Engineer: The target is the Fe2+ transport system protein FeoA from Eubacteriales.

Target sequence: MSLNKVEKGKYYKIKSVPDMDILKSLGVRENDTVFKKHTYIWGGPTLLEIDSREIAISNAIASSISVEESEVA

Starting nanobody, numbered sequentially along the chain: QVQLQESGGGLVQAGGSLRLSCAASGRTSSIDAFGWFRQAPGTEREFVAAIRWSSGSTYYADSVKGRFTISIDKAKNTVYLQMNSLKPEDTAVYYCAALARLYDGVLEIYWGQGTQVTVSS

Co-folded model of the target and the binder:
Amino acid sequence: MSLNKVEKGKYYKIKSVPDMDILKSLGVRENDTVFKKHTYIWGGPTLLEIDSREIAISNAIASSISVEESEVA
Amino acid sequence: QVQLQESGGGLVQAGGSLRLSCAASGRTSSIDAFGWFRQAPGTEREFVAAIRWSSGSTYYADSVKGRFTISIDKAKNTVYLQMNSLKPEDTAVYYCAALARLYDGVLEIYWGQGTQVTVSS
């Protein structure tokens, strides 16, 4: 499932990512776990919590990231 | 790196007005948007208002539409929240946020330390 379409407020395990150095440097890479936060009212990018950082990614980038739901917090 | 400093919080009577300010410093040229959020004790932080740096487009939570106005002073790297017709339900710590561009389509969110707003009935 693509990251932009999955339910907010859950943990996801990354299955595949585009080859982008910025994503790797943030910890968005295969087999890592991210939390998809409830988004802002104004709509727009997917909001992730990665370690102690809060990262917003565009719908275009989020649609290129494949995930599966994770029970790990 | 962006640092944010809120000010202007305080105690105000219901129906009153208050203006919050948030000054940004550091790598402010990367800021794409500012936002205001609030958090009451025992609750999760909730969105209040946002403004895009370049276009000036504004967004508001339904609970504050018509009462709150977000604005920016680009020369001072400062965002404001004008809060009118305040209600006890508006009581919270108000946080300033900045969305700083790391890459096309990738932003990081920076937070201020918060300023208390207390609305008495």

Analyst: Every structure and binding outcome here is a computed prediction, not a measurement.

Engineer: In the binder's CDR3, Glu108 lies against the target's Arg53 and Ile55, forming a salt bridge with Arg53. Ile109 touches target Leu47 and Glu54, with a backbone hydrogen bond to Glu54. How does Glu108Thr/Ile109Leu affect the favourability of binding?

Analyst: It is predicted to drop sharply, and the mutant has no reliable bound structure. Threonine cannot supply the salt bridge, and leucine may suit strand pairing less than isoleucine, but either edit could be responsible.

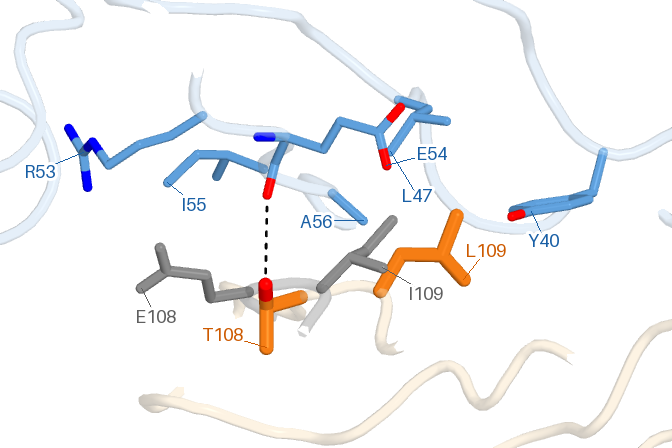
Ile109Leu/Glu108Thr near target Arg53, Glu54 and Ile55, with old side chains gray, new ones orange and target residues blue. The close-ups each come from a single predicted structure, whose polar contacts are dashed; the description keeps to bonds found in a majority of the models.

Engineer: Gly105, also in CDR3, hydrogen-bonds backbone to backbone with target Ser58. Is Gly105Leu/Glu108Trp positive, negative or null for affinity?

Analyst: Strongly negative, by prediction, again without a trustworthy binding mode. Both edits add bulk and one removes a charge, so their effects are entangled.

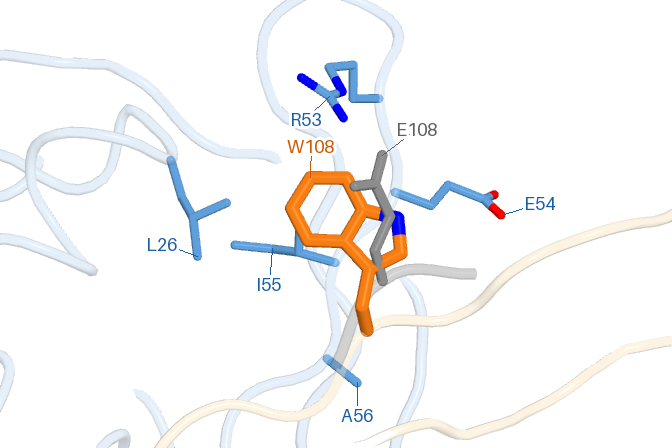
Glu108Trp with target Leu26, Arg53, Glu54 and Ile55.

Engineer: Ala33 in CDR1 has no consistent target contact, while Val106 in CDR3 touches target Ile22 and Ile57. Is the Ala33Leu/Val106Ile mutant a stronger or weaker binder than the starting design?

Analyst: A stronger one, as modelled, and it becomes the best design so far. Leu33 reaches target Trp42, and Ile106 sits against target Ile22 and Ile61. The larger side chains probably bury more hydrophobic surface, though neither can be credited alone.

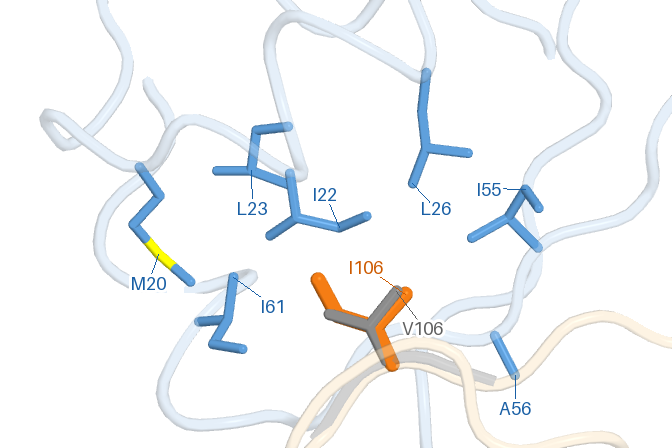
Val106Ile among target Ile22, Leu23, Leu26 and Ile61.

Engineer: On that design, take Gly105Leu alone, at the backbone link to target Ser58. Is it tolerated without loss of affinity?

Analyst: No, much of the predicted affinity is lost, and no dependable complex emerges. The loop may need glycine's small size or unusual backbone angles to approach the target here.

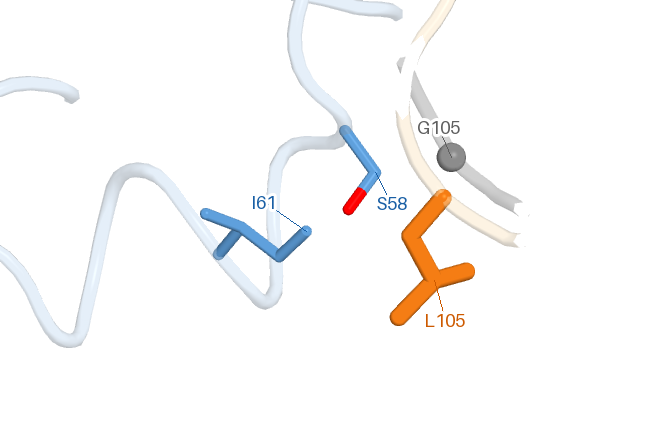
Gly105Leu beside target Ser58 and Ile61.

Engineer: And Glu108Trp alone, replacing the partner of target Arg53 and Ile55: affinity-enhancing, affinity-reducing or neutral?

Analyst: Heavily affinity-reducing in the prediction, with the binder's placement uncertain. Tryptophan gives up the charge pairing and may crowd the target's strand. Each half of Gly105Leu/Glu108Trp is therefore unfavourable separately, and neither is kept.

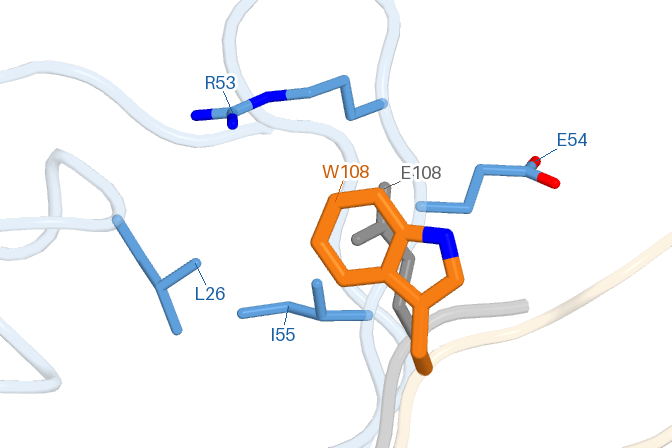
Glu108Trp near target Leu26, Arg53 and Ile55.

Engineer: In CDR3, Leu99 grazes target Ile41, and Asp104 grazes target Ile61. Does Leu99Arg/Asp104Glu make the association less stable?

Analyst: No, it is predicted to become more stable, making this the best design so far. Arg99 rests on target Trp42, while Glu104 remains peripheral. The binder's Phe37 and Ala97 gain contact with Trp42, Tyr59 loses it, and Phe47 shifts from Trp42 to target Ile41. Binder Ile109 also leaves target Leu47. Arginine can stack on an aromatic ring, which may explain the gain, but Glu104 could contribute.

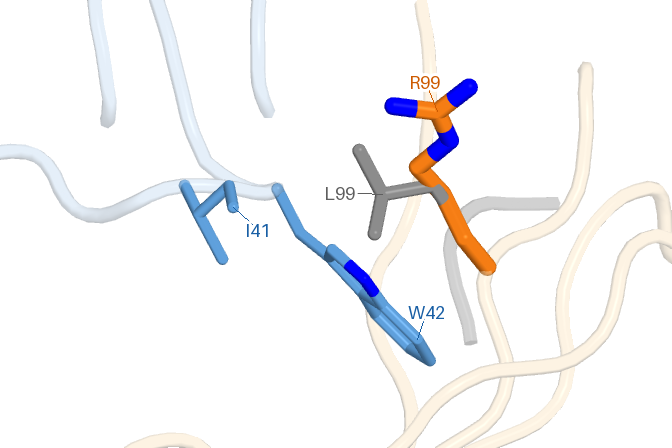
Leu99Arg beside target Ile41 and Trp42.

Engineer: Gly35 in CDR1 and Ala98 in CDR3 both just brush target Trp42. What does Gly35Leu/Ala98Pro do to the favourability of binding?

Analyst: The computed favourability falls steeply. Leu35 meets Trp42 and binder Ile106 picks up target Leu23, but Pro98 makes no lasting contact. The binder's Ala97 and Arg99 lose Trp42, and Phe47 loses target Ile41. Leucine may occupy space the tryptophan needs, or proline may distort the base of CDR3.

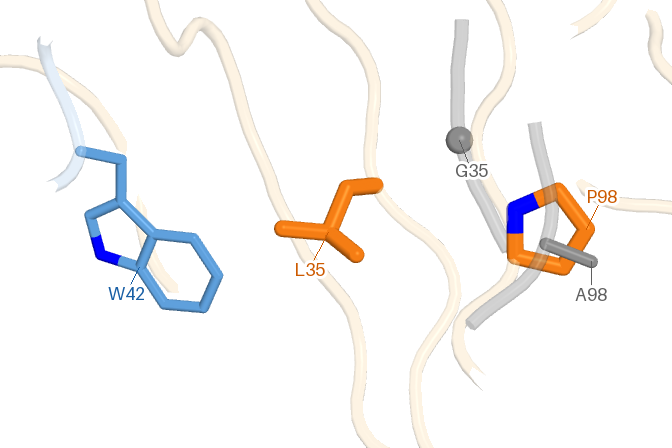
Gly35Leu/Ala98Pro around target Trp42.

Engineer: Phe34 in CDR1 has only a glancing contact with target Trp42, and Ala100 in CDR3 has no steady partner. How would you rate Phe34Tyr/Ala100Asp for affinity?

Analyst: Positive, most likely, according to the prediction, and this is now the best design so far. Tyr34 still only skims Trp42, and Asp100 stays off the target, so the contacts do not explain the improvement.

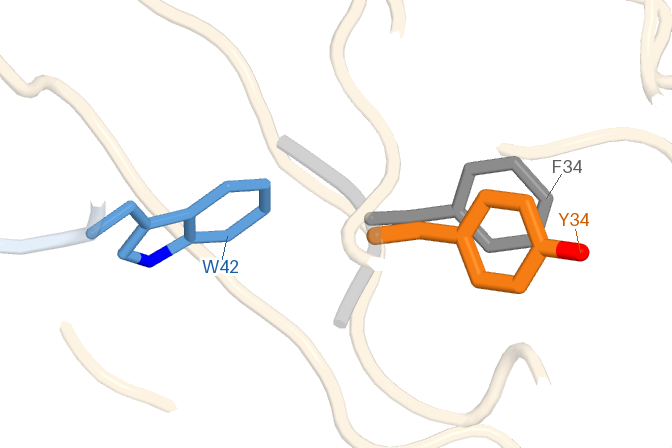
Phe34Tyr near target Trp42.

Engineer: The binder's Leu33 lies against target Trp42. Does Leu33Val give a stronger or weaker binder than the best design so far?

Analyst: A weaker one, as computed, so leucine stays. Val33 still touches Trp42, but its shorter side chain, branched close to the backbone, presumably fits the ring less well.

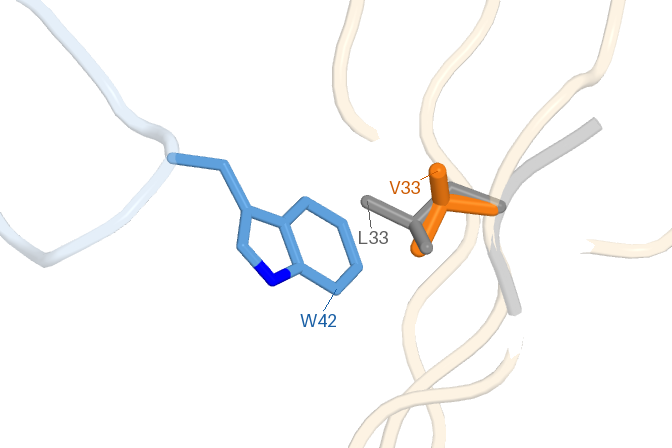
Leu33Val next to target Trp42.

Engineer: Tyr103 in CDR3 covers target Met20 and Ile22, and Ile109 retains its packing and backbone bond with target Glu54. Is affinity preserved with Tyr103Val/Ile109Glu?

Analyst: No, the predicted loss is large, and the mutant has no convincing docked position. Valine offers less surface to that hydrophobic patch, and glutamate would put a negative charge near Glu54. Either could matter.

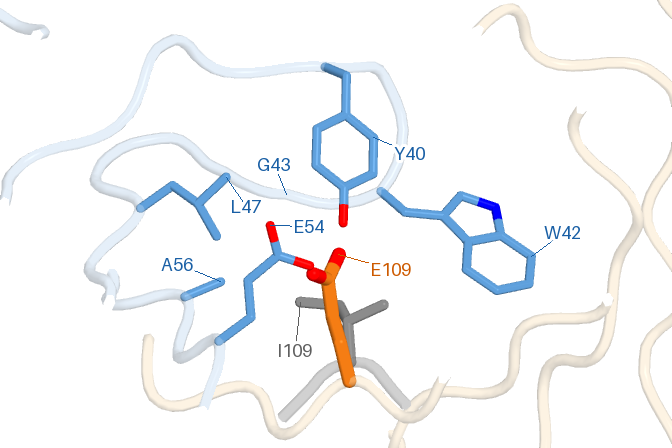
Ile109Glu, overlaid on the earlier design's pose, near target Tyr40, Leu47 and Glu54.

Engineer: How would you classify Leu33Thr/Gly105Ser, which alters the binder's side-chain contact with target Trp42 and its backbone partner for target Ser58?

Analyst: Predicted to be strongly affinity-reducing. Thr33 still touches Trp42 and Ser105 keeps the hydrogen bond, so the contacts alone do not account for it. Threonine is shaped like valine but more polar, and serine may strain a turn suited to glycine.

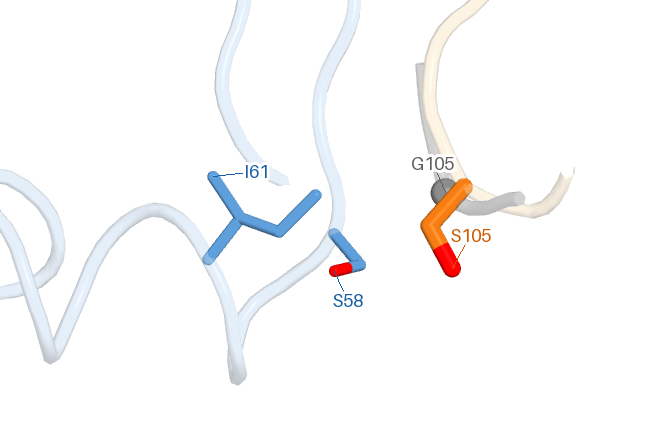
Gly105Ser with target Ser58 and Ile61.

Engineer: Tyr59 in CDR2 no longer has a regular target contact. Does Tyr59Asn destabilise the association?

Analyst: No, the modelled association becomes more stable, and the mutant takes over as the best design so far. Asn59 also stays clear of the target, but binder Arg99 gains a hydrogen bond to the backbone of target Trp42. The effect seems indirect, perhaps through small adjustments around that loop.

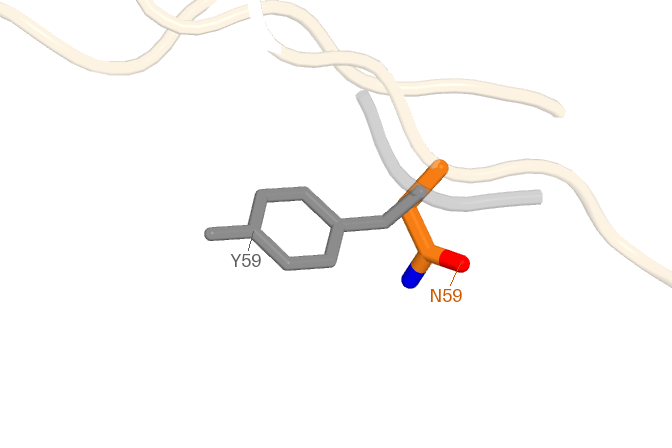
Tyr59Asn, with no target residue close enough to be drawn.

Engineer: Binder Gly35 sits at the fringe of target Trp42, and Ile109 pairs with target Glu54. How does the favourability of binding respond to Gly35Asn/Ile109Lys?

Analyst: It goes far down in the prediction, leaving no credible bound arrangement. Lysine might seem a match for Glu54, but isoleucine's hydrogen bond is through the backbone, and its side chain lies in largely hydrophobic surroundings. Asparagine could also crowd Trp42, so the cause is unresolved.

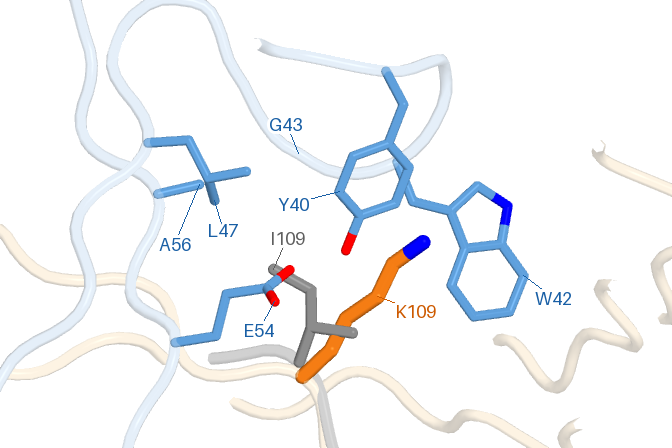
Ile109Lys, overlaid on the earlier design's pose, near target Tyr40, Leu47 and Glu54.

Engineer: The binder's Leu33 and Arg99 both contact target Trp42, with Arg99 also bonding to its backbone. Is Leu33Ala/Arg99Leu, which restores the starting residues, positive, negative or null?

Analyst: Very negative for predicted affinity. Neither replacement holds on to the target, binder Ala97 loses Trp42, and binder Phe47 loses target Ile41. This suggests that one or both of Leu33 and Arg99 help seat the whole loop.

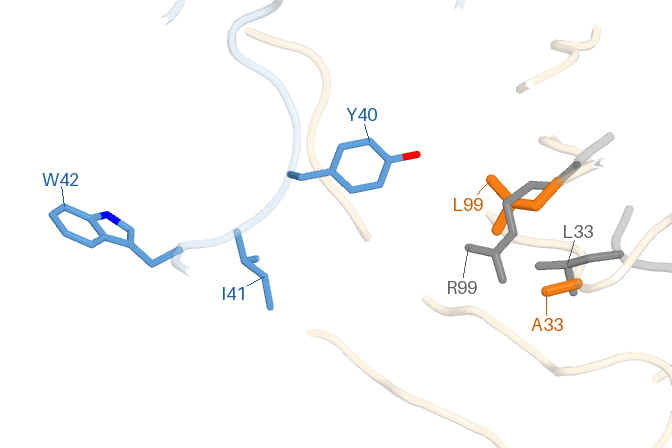
Arg99Leu/Leu33Ala near target Tyr40, Ile41 and Trp42.

Engineer: Binder Glu104 lightly touches target Ile61, and Glu108 engages target Arg53 and Ile55. Is the Glu104Asp/Glu108Met mutant stronger or weaker than the best design so far?

Analyst: A much weaker binder is predicted. Asp104 keeps the faint contact and Met108 still meets Ile55, but Arg53 is left behind, and binder Arg99 loses its hydrogen bond to target Trp42. The missing salt bridge is a likely cause, consistent with the threonine and tryptophan mutants, though this edit is not isolated.

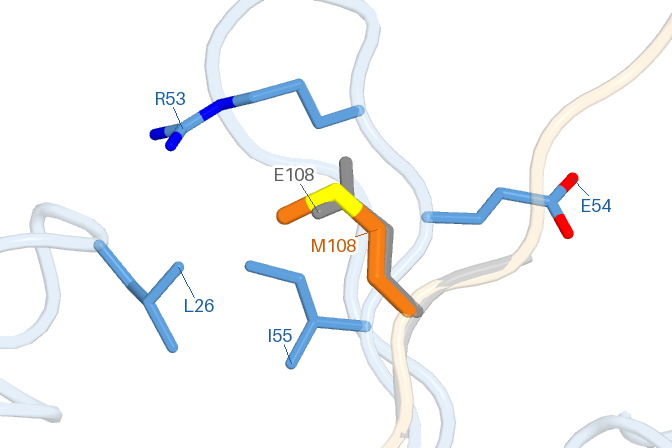
Glu108Met with target Leu26, Arg53 and Ile55.

Engineer: Can Leu33Phe, at the binder's CDR1 contact with target Trp42, be accommodated without losing affinity?

Analyst: No, computed affinity declines. Phe33 touches Trp42, but binder Arg99 no longer bonds to that residue's backbone. With valine also falling short, the site appears to prefer leucine's particular shape over a smaller or larger hydrophobic group.

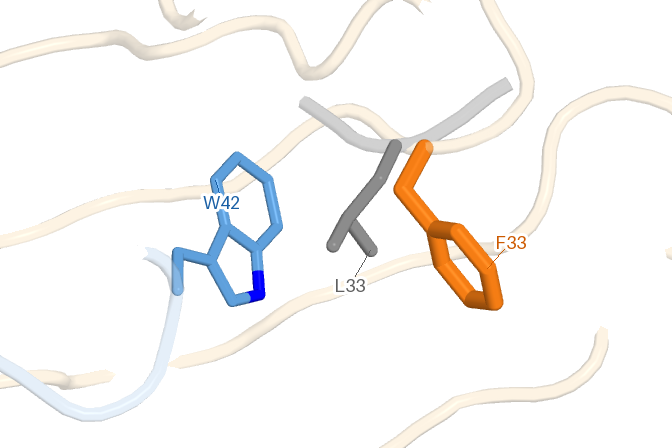
Leu33Phe beside target Trp42.

Engineer: Binder Tyr34 skims target Trp42, while Arg99 lies against it and bonds to its backbone. Does Tyr34Met/Arg99Met enhance affinity, reduce it or leave it alone?

Analyst: It greatly reduces predicted affinity. Met34 makes no stable contact, and Met99 turns to target Ile41. As in the Leu33Ala/Arg99Leu mutant, binder Ala97 loses Trp42 and Phe47 loses Ile41. That shared pattern points to arginine's flat, hydrogen-bonding tip, though Tyr34Met may add to the loss.

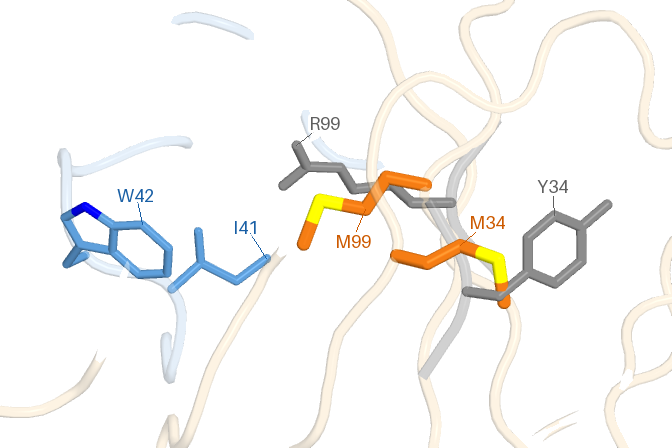
Arg99Met/Tyr34Met near target Ile41 and Trp42.

Engineer: In CDR3, Glu104 is at the edge of target Ile61, and Leu107 makes a backbone hydrogen bond with target Ala56. Does Glu104Tyr/Leu107Phe make the complex less stable?

Analyst: Yes, it is predicted to be less stable. Tyr104 remains marginal and Phe107 keeps the backbone bond, so the rings gain no new contact. Binder Arg99 loses its hydrogen bond to target Trp42, possibly through a shift in CDR3.

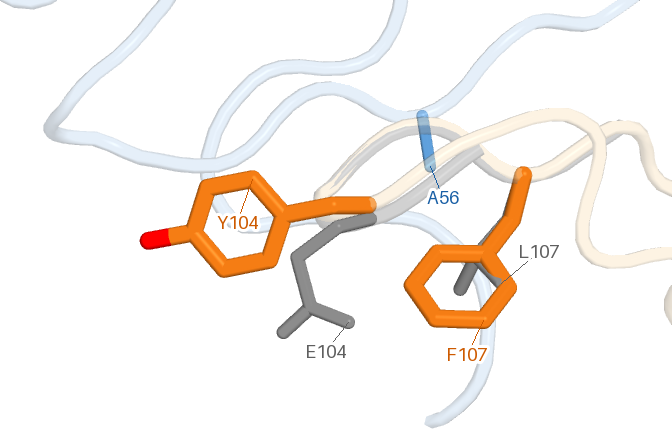
Leu107Phe/Glu104Tyr with target Ala56.

Engineer: Which design is best overall?

Analyst: The one carrying Ala33Leu/Phe34Tyr/Tyr59Asn/Leu99Arg/Ala100Asp/Asp104Glu/Val106Ile. It is predicted to bind far better than the start, with a confidently modelled interface.

Its sequence: QVQLQESGGGLVQAGGSLRLSCAASGRTSSIDLYGWFRQAPGTEREFVAAIRWSSGSTNYADSVKGRFTISIDKAKNTVYLQMNSLKPEDTAVYYCAARDRLYEGILEIYWGQGTQVTVSS

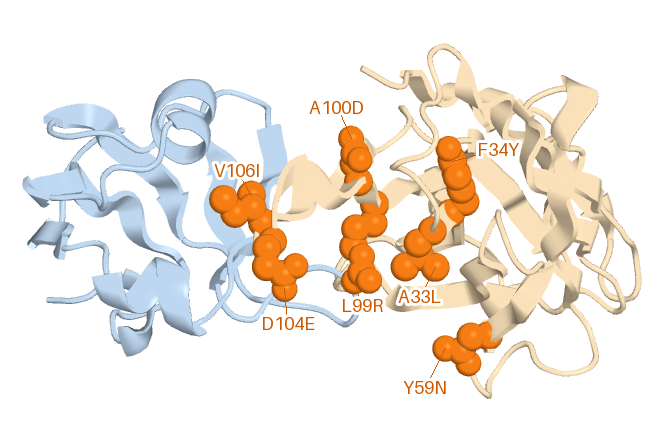
The whole final complex, with the target pale blue, the binder pale orange and side chains that differ from the start as orange spheres.

Engineer: What does this target want from a binder?

Analyst: The predictions favour a CDR3 that runs along the target's strand, with backbone hydrogen bonds from binder Gly105, Leu107 and Ile109 to target Ser58, Ala56 and Glu54. They favour glycine at 105 and a negative charge at 108, facing target Arg53. Binder Leu102, Tyr103 and Ile106 supply hydrophobic cover for target Met20, Ile22, Leu23, Leu26, Ile57 and Ile61.

They also favour a fitted pocket for target Trp42, made by binder Leu33, Phe37, Ala50, Ala97 and Arg99. Leucine looks best among the residues tried at 33, and arginine at 99 offers both packing and a hydrogen bond, apparently helped by asparagine at 59. In the framework, Phe37 and Phe47 cover target Ile41, Phe37 and Trp111 meet target Tyr40, and Trp111 hydrogen-bonds to target Glu54.

The predictions argue against bulk at binder 105, losing the acid at 108, and smaller or aromatic replacements at 33. On the weaker evidence of paired edits, they also discourage enlarging Gly35, proline at 98, hydrophobic replacements for Arg99, shrinking Tyr103 and placing a charge at 109.